The target is a metal dependent phosphohydrolase from Peptococcaceae.

Target sequence: MVRFFLLEPLNGSGRKGGIPMQPLLIAAQAAELLSGSPQGLLVHSRRVASLVAYILETAPNLANGYRQDEIILAALLHDLGKLHWPEEFFSKPRYLLSNSDFFLMESHPFSSANLARQIGAPESVATLIEQHHEKKGGGGYPRKLINPDPVALLIGTCDAYAACLEPRPYRPETLTHAQALKEARKVGCLTSAAILEVLPDRILTNSLKLGRL

Starting binder sequence: MSEEEREEMEEAFREILEDFRERSRNADEEEYEEIVEEFEEKFESLLKKGFSPTELLKMFLKLI

Predicted structure:
Amino acid sequence: MVRFFLLEPLNGSGRKGGIPMQPLLIAAQAAELLSGSPQGLLVHSRRVASLVAYILETAPNLANGYRQDEIILAALLHDLGKLHWPEEFFSKPRYLLSNSDFFLMESHPFSSANLARQIGAPESVATLIEQHHEKKGGGGYPRKLINPDPVALLIGTCDAYAACLEPRPYRPETLTHAQALKEARKVGCLTSAAILEVLPDRILTNSLKLGRL
Amino acid sequence: MSEEEREEMEEAFREILEDFRERSRNADEEEYEEIVEEFEEKFESLLKKGFSPTELLKMFLKLI
Repeated sequence: MVRFFLLEPLNGSGRKGGIPMQPLLIAAQAAELLSGSPQGLLVHSRRVASLVAYILETAPNLANGYRQDEIILAALLHDLGKLHWPEEFFSKPRYLLSNSDFFLMESHPFSSANLARQIGAPESVATLIEQHHEKKGGGGYPRKLINPDPVALLIGTCDAYAACLEPRPYRPETLTHAQALKEARKVGCLTSAAILEVLPDRILTNSLKLGRL
Repeated sequence: MSEEEREEMEEAFREILEDFRERSRNADEEEYEEIVEEFEEKFESLLKKGFSPTELLKMFLKLI
């Protein structure tokens, strides 16, 4: 059984004794919740967070005023809302899903952000999660924002790229690197897509690291 | 920090995380709060060795 405990807000916005500990405990809680899913949510979320961490190490200016740990945490938590999805949302090809199914699927950025708040994530993290499926120019969801937060676009670029390289029940062969880049470029963080294009092989193997320790 | 020190930190993280998970699964709310306080102290002790919060989170990602 998965346990949820709300963390009490720390005095001074999560700082106690000079070093913030809440982000690591939030990450540990999220990883435990995600590891309970038979759908590989932890493996995917870890990959996205690892790609985000690499991009921020390579191009720190992409953090755009966020702390890097906030962005990495948002990437790790971005799919929490899928913990409540019925199995058919994972197993069916999209053409077999109803319009009401798509509405529910497209709401997961909000439900993920709400679960992130419930386990103590700050609003800065929750806001990034809400936007992680938005696309520059308004072609994303759930709000169809024309100018999403650039850091949410960074997370979404990594998410699209990782998802293309992962096997799915309805797509047993993964997409190629070139196909994954094509999808990632649609998100609109061009600098992050450029970094993914030249991603070293060692990062690919580390970012695809599976499972629990 | 040397590569050897980083590897020792990673092993310490692994042990702390496994203990946290094992103890928290069956904890009630009061027990969970006590576990959280204990683990904050353990992590604070490791942070005083000079790791940033970002470095610790990146290390956590390697271990999950």

Nothing was measured at the bench: all structures and effects on binding are a model's predictions.

The first mutant carried Arg25Asp in the binder's helix 1, where arginine formed a salt bridge with target Glu32. Computed against the starting design, the outcome was flat for binding. Aspartate only grazed target Met1, and binder Leu57 lost contact with target Leu24. The bridge seemed dispensable, perhaps because binder Arg21 also paired with target Glu32. The starting design remained the parent sequence, the best so far and the basis for further edits.

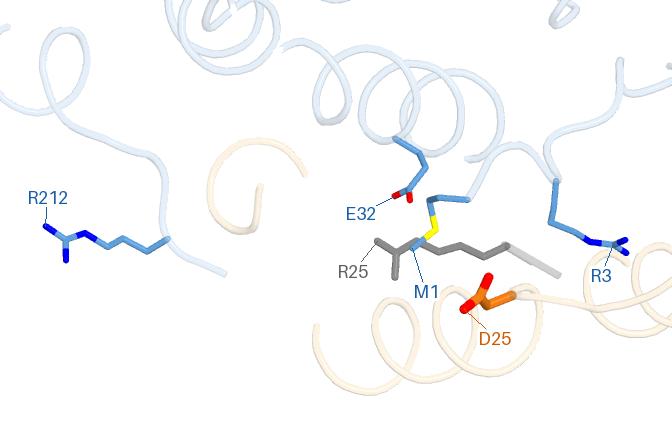
Arg25Asp near target Met1, Arg3 and Glu32, with the old side chain gray, the new one orange and target residues blue. Each close-up shows one of several predicted models, with close polar atoms joined by dashes; some don't hold up in repeat predictions, and the text doesn't count them.

Glu33Pro replaced a glutamate early in helix 2 that had no stable contact with the target. The predicted verdict was stabilizing for binding. Proline made no lasting contact either, but neighboring binder Tyr32 now rested against target Leu6. Proline restricts the backbone and can suit a helix's first turn, so it may have helped position that tyrosine. This mutant became the parent sequence.

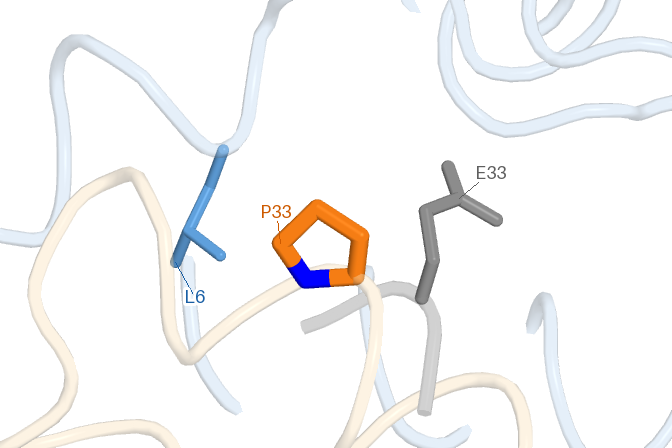
Glu33Pro with target Leu6.

Glu44Asn shortened a helix 2 side chain that hydrogen-bonded to target Gln22. In this model, the edit left the binder no better or worse at binding. Asparagine only brushed that glutamine, suggesting that the hydrogen bond had been worth little, as is common where water competes. The edit was not kept.

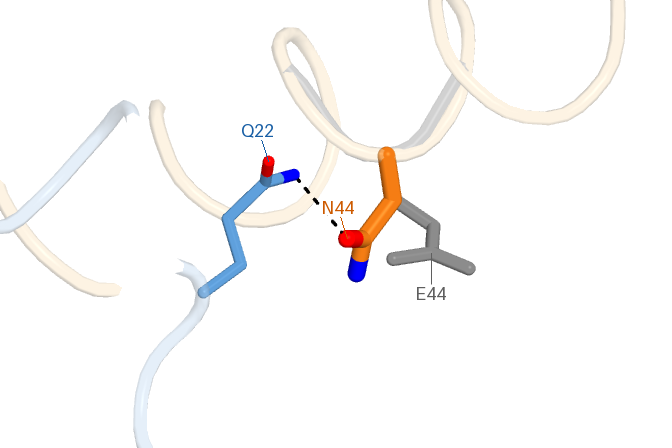
Glu44Asn beside target Gln22.

Lys62His altered a helix 3 position with no persistent target contact. Predicted affinity matched that of the parent sequence, which stayed in place. Histidine made only glancing contact with target Arg46, probably too little to matter.

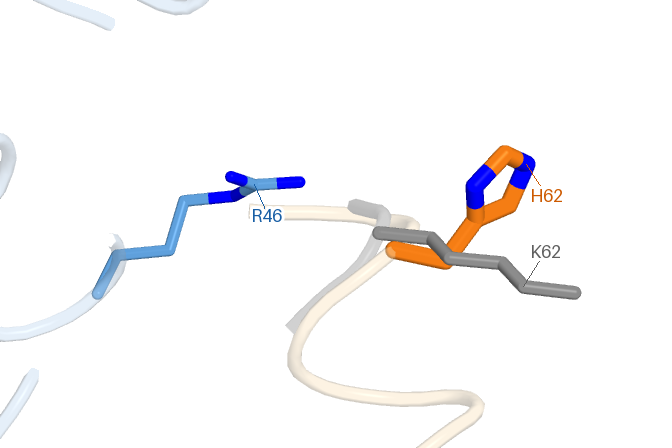
Lys62His near target Arg46.

Leu56Lys put a charge in helix 3, where leucine lay against target Leu24. The change was predicted to hurt binding and was dropped. Lysine still reached the same leucine, so the contacts alone did not explain the loss. A plausible cost was holding a charged group beside a hydrophobic surface, partly away from water.

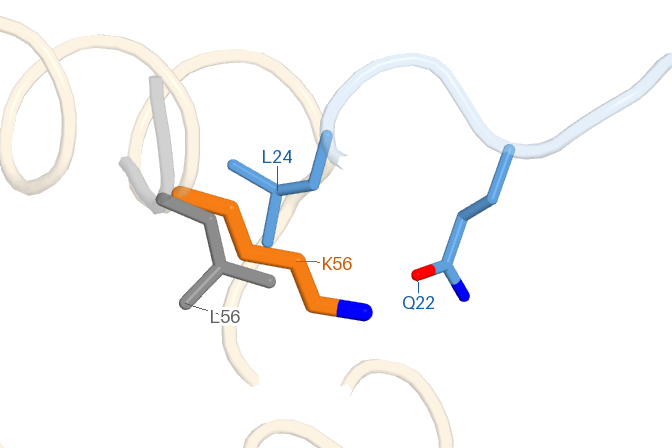
Leu56Lys with target Gln22 and Leu24.

The next mutant combined Pro53Ser and Phe60Leu in helix 3. The proline had rested on target Asp69, and the phenylalanine on target Leu24, Ala27, Ala28, Ala31 and Leu76. Compared with the parent sequence, the computed outcome was positive for binding, and both edits were carried forward.

Serine kept the contact with target Asp69 and added a hydrogen bond to it. Leucine covered less ground, retaining target Leu24, Ala27 and Ala28. Meanwhile binder Leu17 reached target Ala28 and binder Ile64 reached target Ala31 and Leu42, although binder Tyr32 left target Phe5. The new hydrogen bond or a closer fit around the smaller side chain could have helped, but their effects could not be separated.

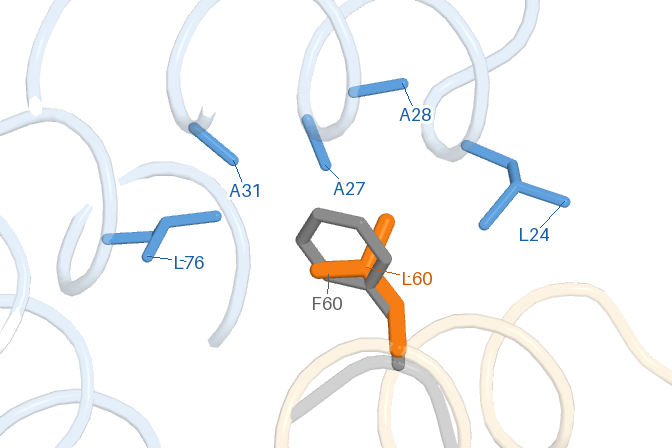
Phe60Leu among target Leu24, Ala27, Ala28, Ala31 and Leu76.

Leu56Phe, Leu57Phe and Leu60Ser then changed three helix 3 leucines together. All had touched target Leu24; binder Leu57 also met target Pro23, Asp69 and Ile72, and binder Leu60 met target Ala27 and Ala28. The predicted verdict was strongly destabilizing for binding, and the mutant was discarded.

Binder Phe57 added contacts with target Ala27 and Leu73, but binder Phe56 and Ser60 scarcely reached target Leu24. The binder shifted, and its Leu17, Phe20 and Phe43 lost contacts. Bulky rings combined with a small polar residue probably spoiled the fit to this hydrophobic surface.

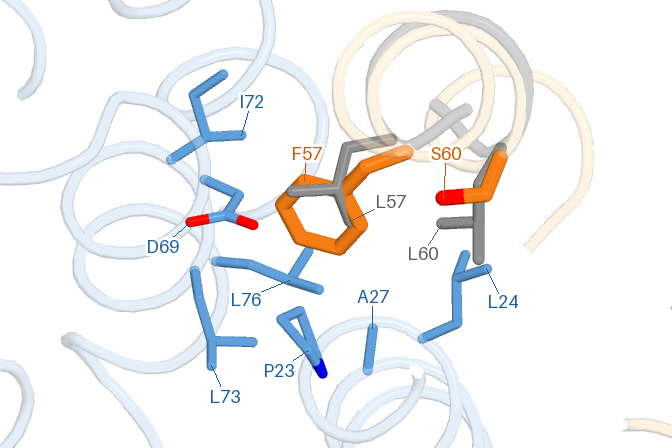
Leu57Phe and Leu60Ser near target Pro23, Leu24, Ala27, Ile72 and Leu73.

Another mutant joined Glu37Gln, Glu44Gly and Leu56Arg. On the binder, Glu37 had no regular partner, Glu44 hydrogen-bonded to target Gln22, and Leu56 touched target Leu24. In this model, the edits left the binder worse at binding, so none was kept. Glutamine and glycine made no stable contacts, arginine stayed against target Leu24, and binder Glu40 lost its salt bridge to target Arg15. The result echoed Leu56Lys, again suggesting that positive charge was unwelcome there, though glycine may also have loosened helix 2.

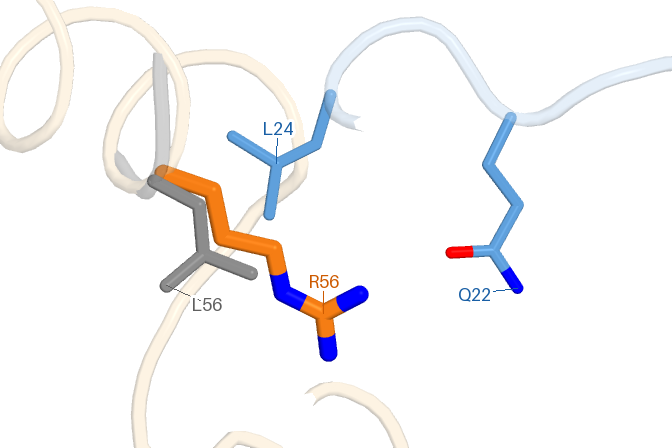
Leu56Arg with target Gln22 and Leu24.

Glu37His changed that same unengaged helix 2 glutamate on its own. Predicted affinity was level with the parent sequence, which was retained. Histidine found no partner either, and binder Tyr32 lost contact with target Leu10 at no evident cost. Position 37 appeared to lie outside the working interface.

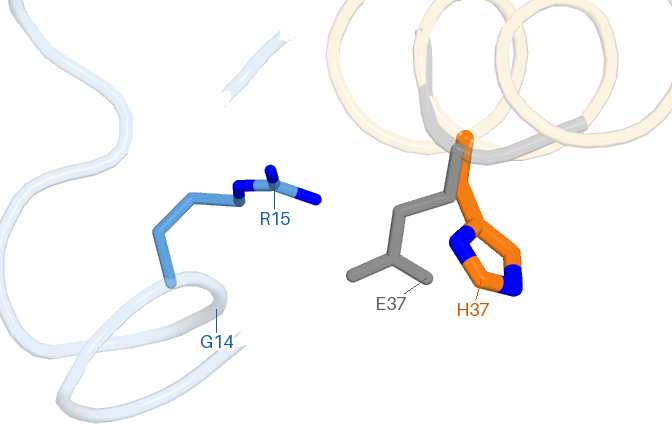
Glu37His near target Gly14 and Arg15.

Ala27Glu was paired with Glu40Trp. The alanine, in the loop after helix 1, made a backbone hydrogen bond to target Arg3; the helix 2 glutamate bridged to target Arg15 and touched target Leu25. The pair was predicted to hurt binding and was set aside. Binder Glu27 held no lasting contact, while the tryptophan lay against target Ile19 and Gln22. Binder Phe39 gained contacts as binder Leu17 and Phe20 lost some. The ring may have disturbed the packing, but the lost loop bond could also have contributed.

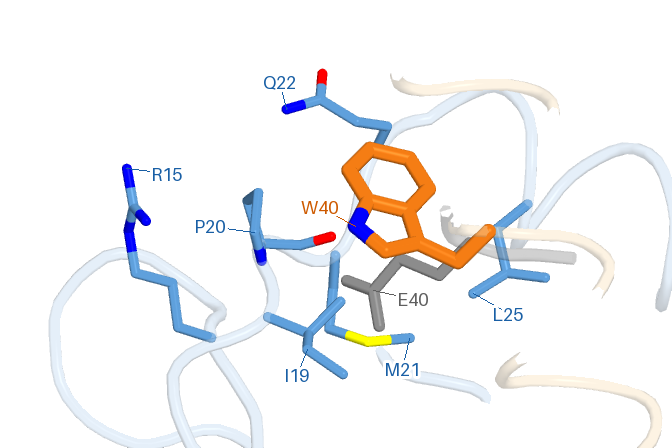
Glu40Trp near target Arg15, Ile19, Gln22 and Leu25.

Glu44Ala removed the binder side chain that hydrogen-bonded to target Gln22. Computed against the parent sequence, the outcome was flat for binding, and the edit was not adopted. Alanine had no stable target contact, supporting the inference from Glu44Asn that this bond was optional.

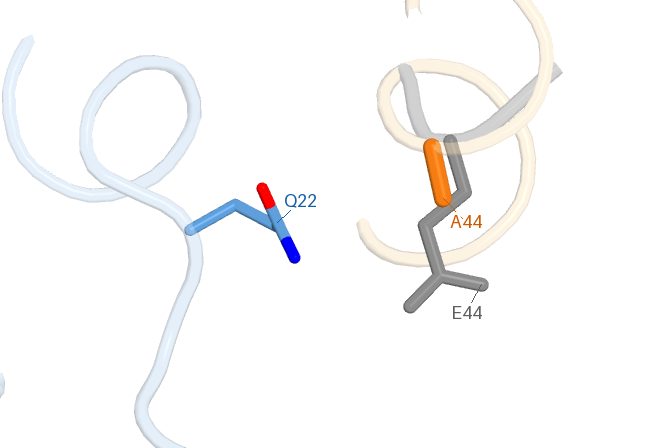
Glu44Ala beside target Gln22.

Ala27Ser, Asp28Ser and Leu61Ile came together. In the binder's loop, Ala27 bonded through its backbone to target Arg3 and Asp28 skimmed target Phe5; in helix 3, Leu61 rested on target Ala49. The predicted verdict was neutral for binding, leaving the parent sequence unchanged. Both serines touched the target only lightly. Isoleucine kept target Ala49, added target Ser50 and made a backbone hydrogen bond to target Arg46. Small gains there may have offset the weaker loop contact.

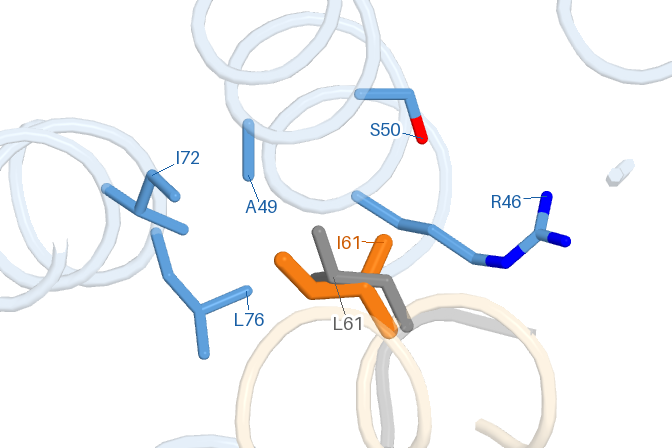
Leu61Ile among target Arg46, Ala49, Ser50, Ile72 and Leu76.

Arg25Tyr, Glu40Met and Leu57Trp spanned all three helices. The arginine had engaged target Arg3 and Glu32, the glutamate target Arg15 and Leu25, and the leucine target Pro23, Leu24, Asp69 and Ile72. In this model, the mutant bound far worse, and it was rejected.

Tyrosine hardly touched the arginine's former partners, methionine met target Ile19 and Leu25, and tryptophan extended to target Ala27 and Leu73. The binder moved, and its Arg21 also lost the salt bridge to target Glu32. As with phenylalanine, a ring at position 57 accompanied a displaced binder, hinting at crowding, though neither ring was tested alone.

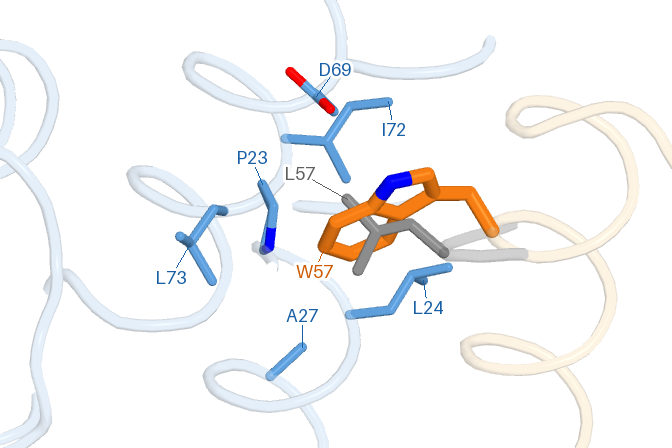
Leu57Trp among target Pro23, Leu24, Ala27, Asp69, Ile72 and Leu73.

The following mutant carried Ala27Phe, Lys58Arg and Leu60Val. Binder Ala27 had bonded to target Arg3, Lys58 touched target Ala53, and Leu60 covered target Leu24, Ala27 and Ala28. Predicted affinity decreased relative to the parent sequence, and the edits were dropped. Phenylalanine traded the loop bond for contact with target Phe4, and arginine added hydrogen bonds to target Gln68 and the backbone of target Ala53. Valine, however, fell almost out of reach of the target. Thinner hydrophobic packing may have outweighed the new polar bonds.

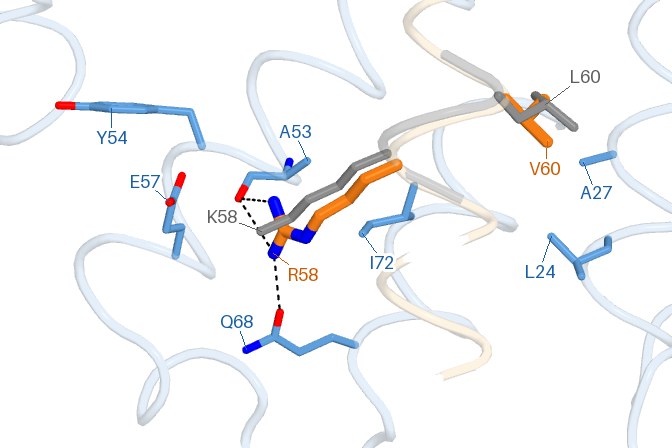
Lys58Arg and Leu60Val with target Leu24, Ala27, Ala53 and Gln68.

Arg25Asp returned alongside Val36Asp and Phe43Gln. The arginine had engaged target Arg3 and Glu32; in helix 2, the valine touched target Leu25 and the phenylalanine target Leu24, Leu25 and Ala28. The combination was predicted to be neutral for binding and was not kept.

The binder settled in a different position. Its Asp25 sat near the like charge of target Glu32, and its Gln43 retained only target Leu24. Binder Asp36 still touched target Leu25, while forming a salt bridge with target Arg3 and a hydrogen bond with target Gln29. These polar gains may have balanced the lost packing.

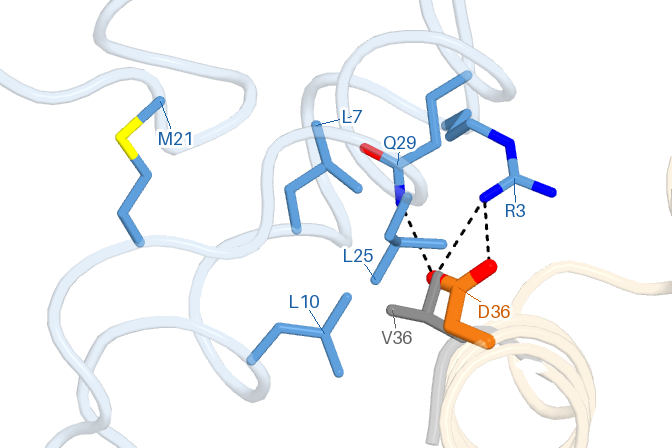
Val36Asp near target Arg3, Leu25 and Gln29.

Glu40Phe, made alone, replaced the binder glutamate that paired with target Arg15 and touched target Leu25. Against the parent sequence, the computed outcome was negative for binding, so the glutamate stayed. The ring lay on target Arg15 and Met21. As in the Glu40Trp mutant, binder Phe39 gained contacts while binder Leu17 left target Ala28 and binder Phe20 left target Leu25. This repetition suggested that a ring here pulled the interface into a poorer arrangement.

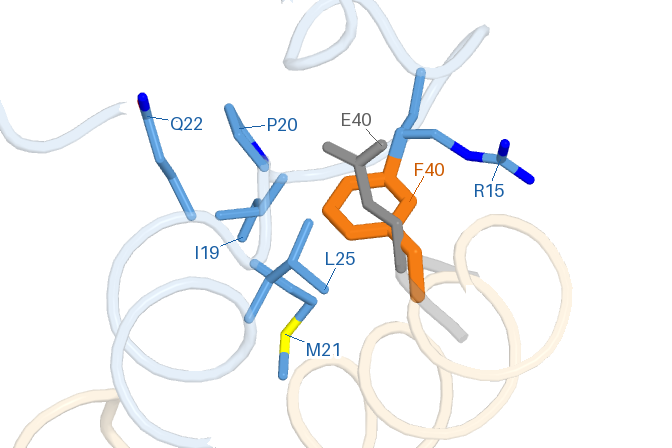
Glu40Phe near target Arg15, Met21 and Leu25.

Val36Leu, Glu40Arg and Leu56Ala formed the next mutant. The valine had touched target Leu25, the glutamate target Arg15 and Leu25, and the leucine target Leu24. The predicted verdict was stabilizing for binding, and all three edits entered the parent sequence.

Binder Leu36 reached target Gln29 as well as Leu25, and binder Ala56 still met target Leu24. Binder Arg40 only brushed target Ile19 and Leu25, so the salt bridge was evidently not essential. Binder Tyr32 exchanged target Leu10 for Phe5, binder Leu47 gained target Leu24, and binder Leu60 left target Ala28. More reach at position 36 and less bulk at 56 may have improved the fit, but no edit was isolated.

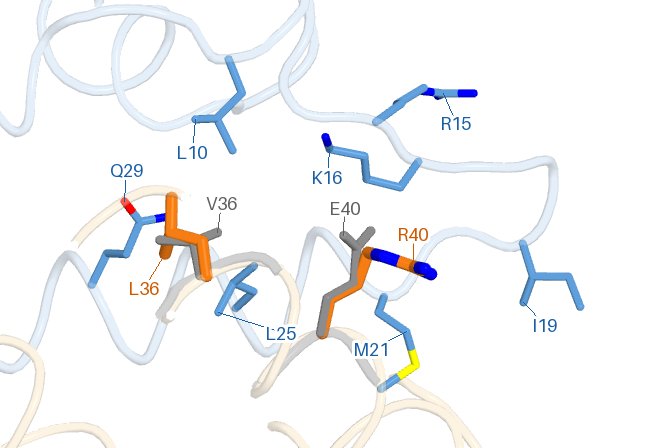
Glu40Arg and Val36Leu near target Arg15, Ile19, Leu25 and Gln29.

Glu29Gly removed a binder loop side chain that rested on target Phe5 but sat near the like charge of target Glu8. In this model, the binder was no better or worse at binding, and the edit was not retained. Glycine just grazed target Phe5 and Leu6, while binder Leu60 picked up target Leu24. Relief from repulsion may have been canceled by lost packing.

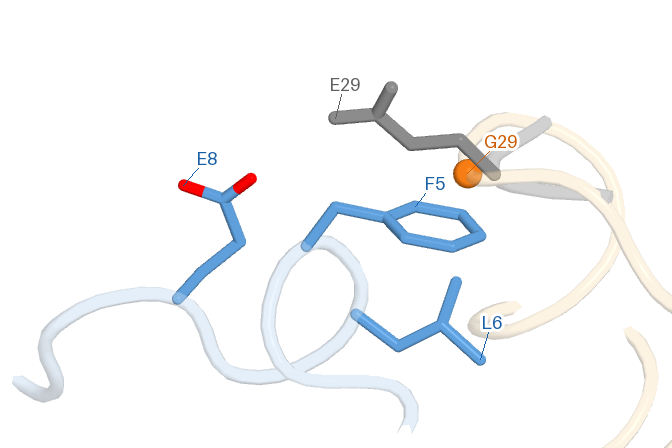
Glu29Gly near target Phe5, Leu6 and Glu8.

The best design overall carried Glu33Pro, Val36Leu, Glu40Arg, Pro53Ser, Leu56Ala and Phe60Leu. It was predicted to bind far better than the starting design, with a confidently modelled interface.

Final binder sequence: MSEEEREEMEEAFREILEDFRERSRNADEEEYPEILEEFREKFESLLKKGFSSTEALKMLLKLI

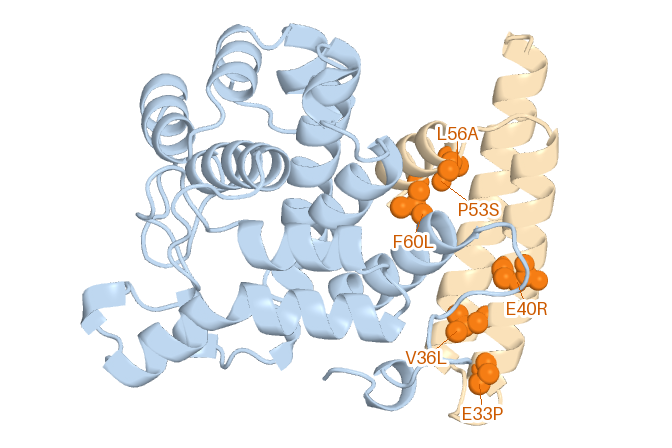
The final complex, with the target pale blue, the binder pale orange and side chains that differ from the start as orange spheres.

The predictions favored a well-fitted hydrophobic cover over target Leu24, Leu25, Ala27 and Ala28, supplied by binder Phe13, Leu17, Phe20, Leu36, Phe43, Leu47, Ala56, Leu57 and Leu60. Binder Leu61 and Ile64 extended it toward target Ala49, Leu76, Ala31 and Leu42. Leucine was the preferred size at positions 57 and 60, and a small nonpolar residue sufficed at 56.

Around this core, the predictions favored Ser53 and Thr54 on the binder hydrogen-bonding to target Asp69, and binder Tyr32 against target Phe5, Leu6 and Gln29, with proline beside it at 33. Binder Arg21 and Arg25 paired with target Glu32, although Arg25 was replaceable. Binder positions 29, 37, 44 and 62 tolerated the single edits tried.

The predictions argued against positive charge at binder position 56 and aromatic rings at 40, where flexible, charged side chains were accommodated. Less certainly, since these came only in combinations, they disfavored rings at 57, residues smaller than leucine at 60, and large residues at 27 that gave up the backbone bond to target Arg3.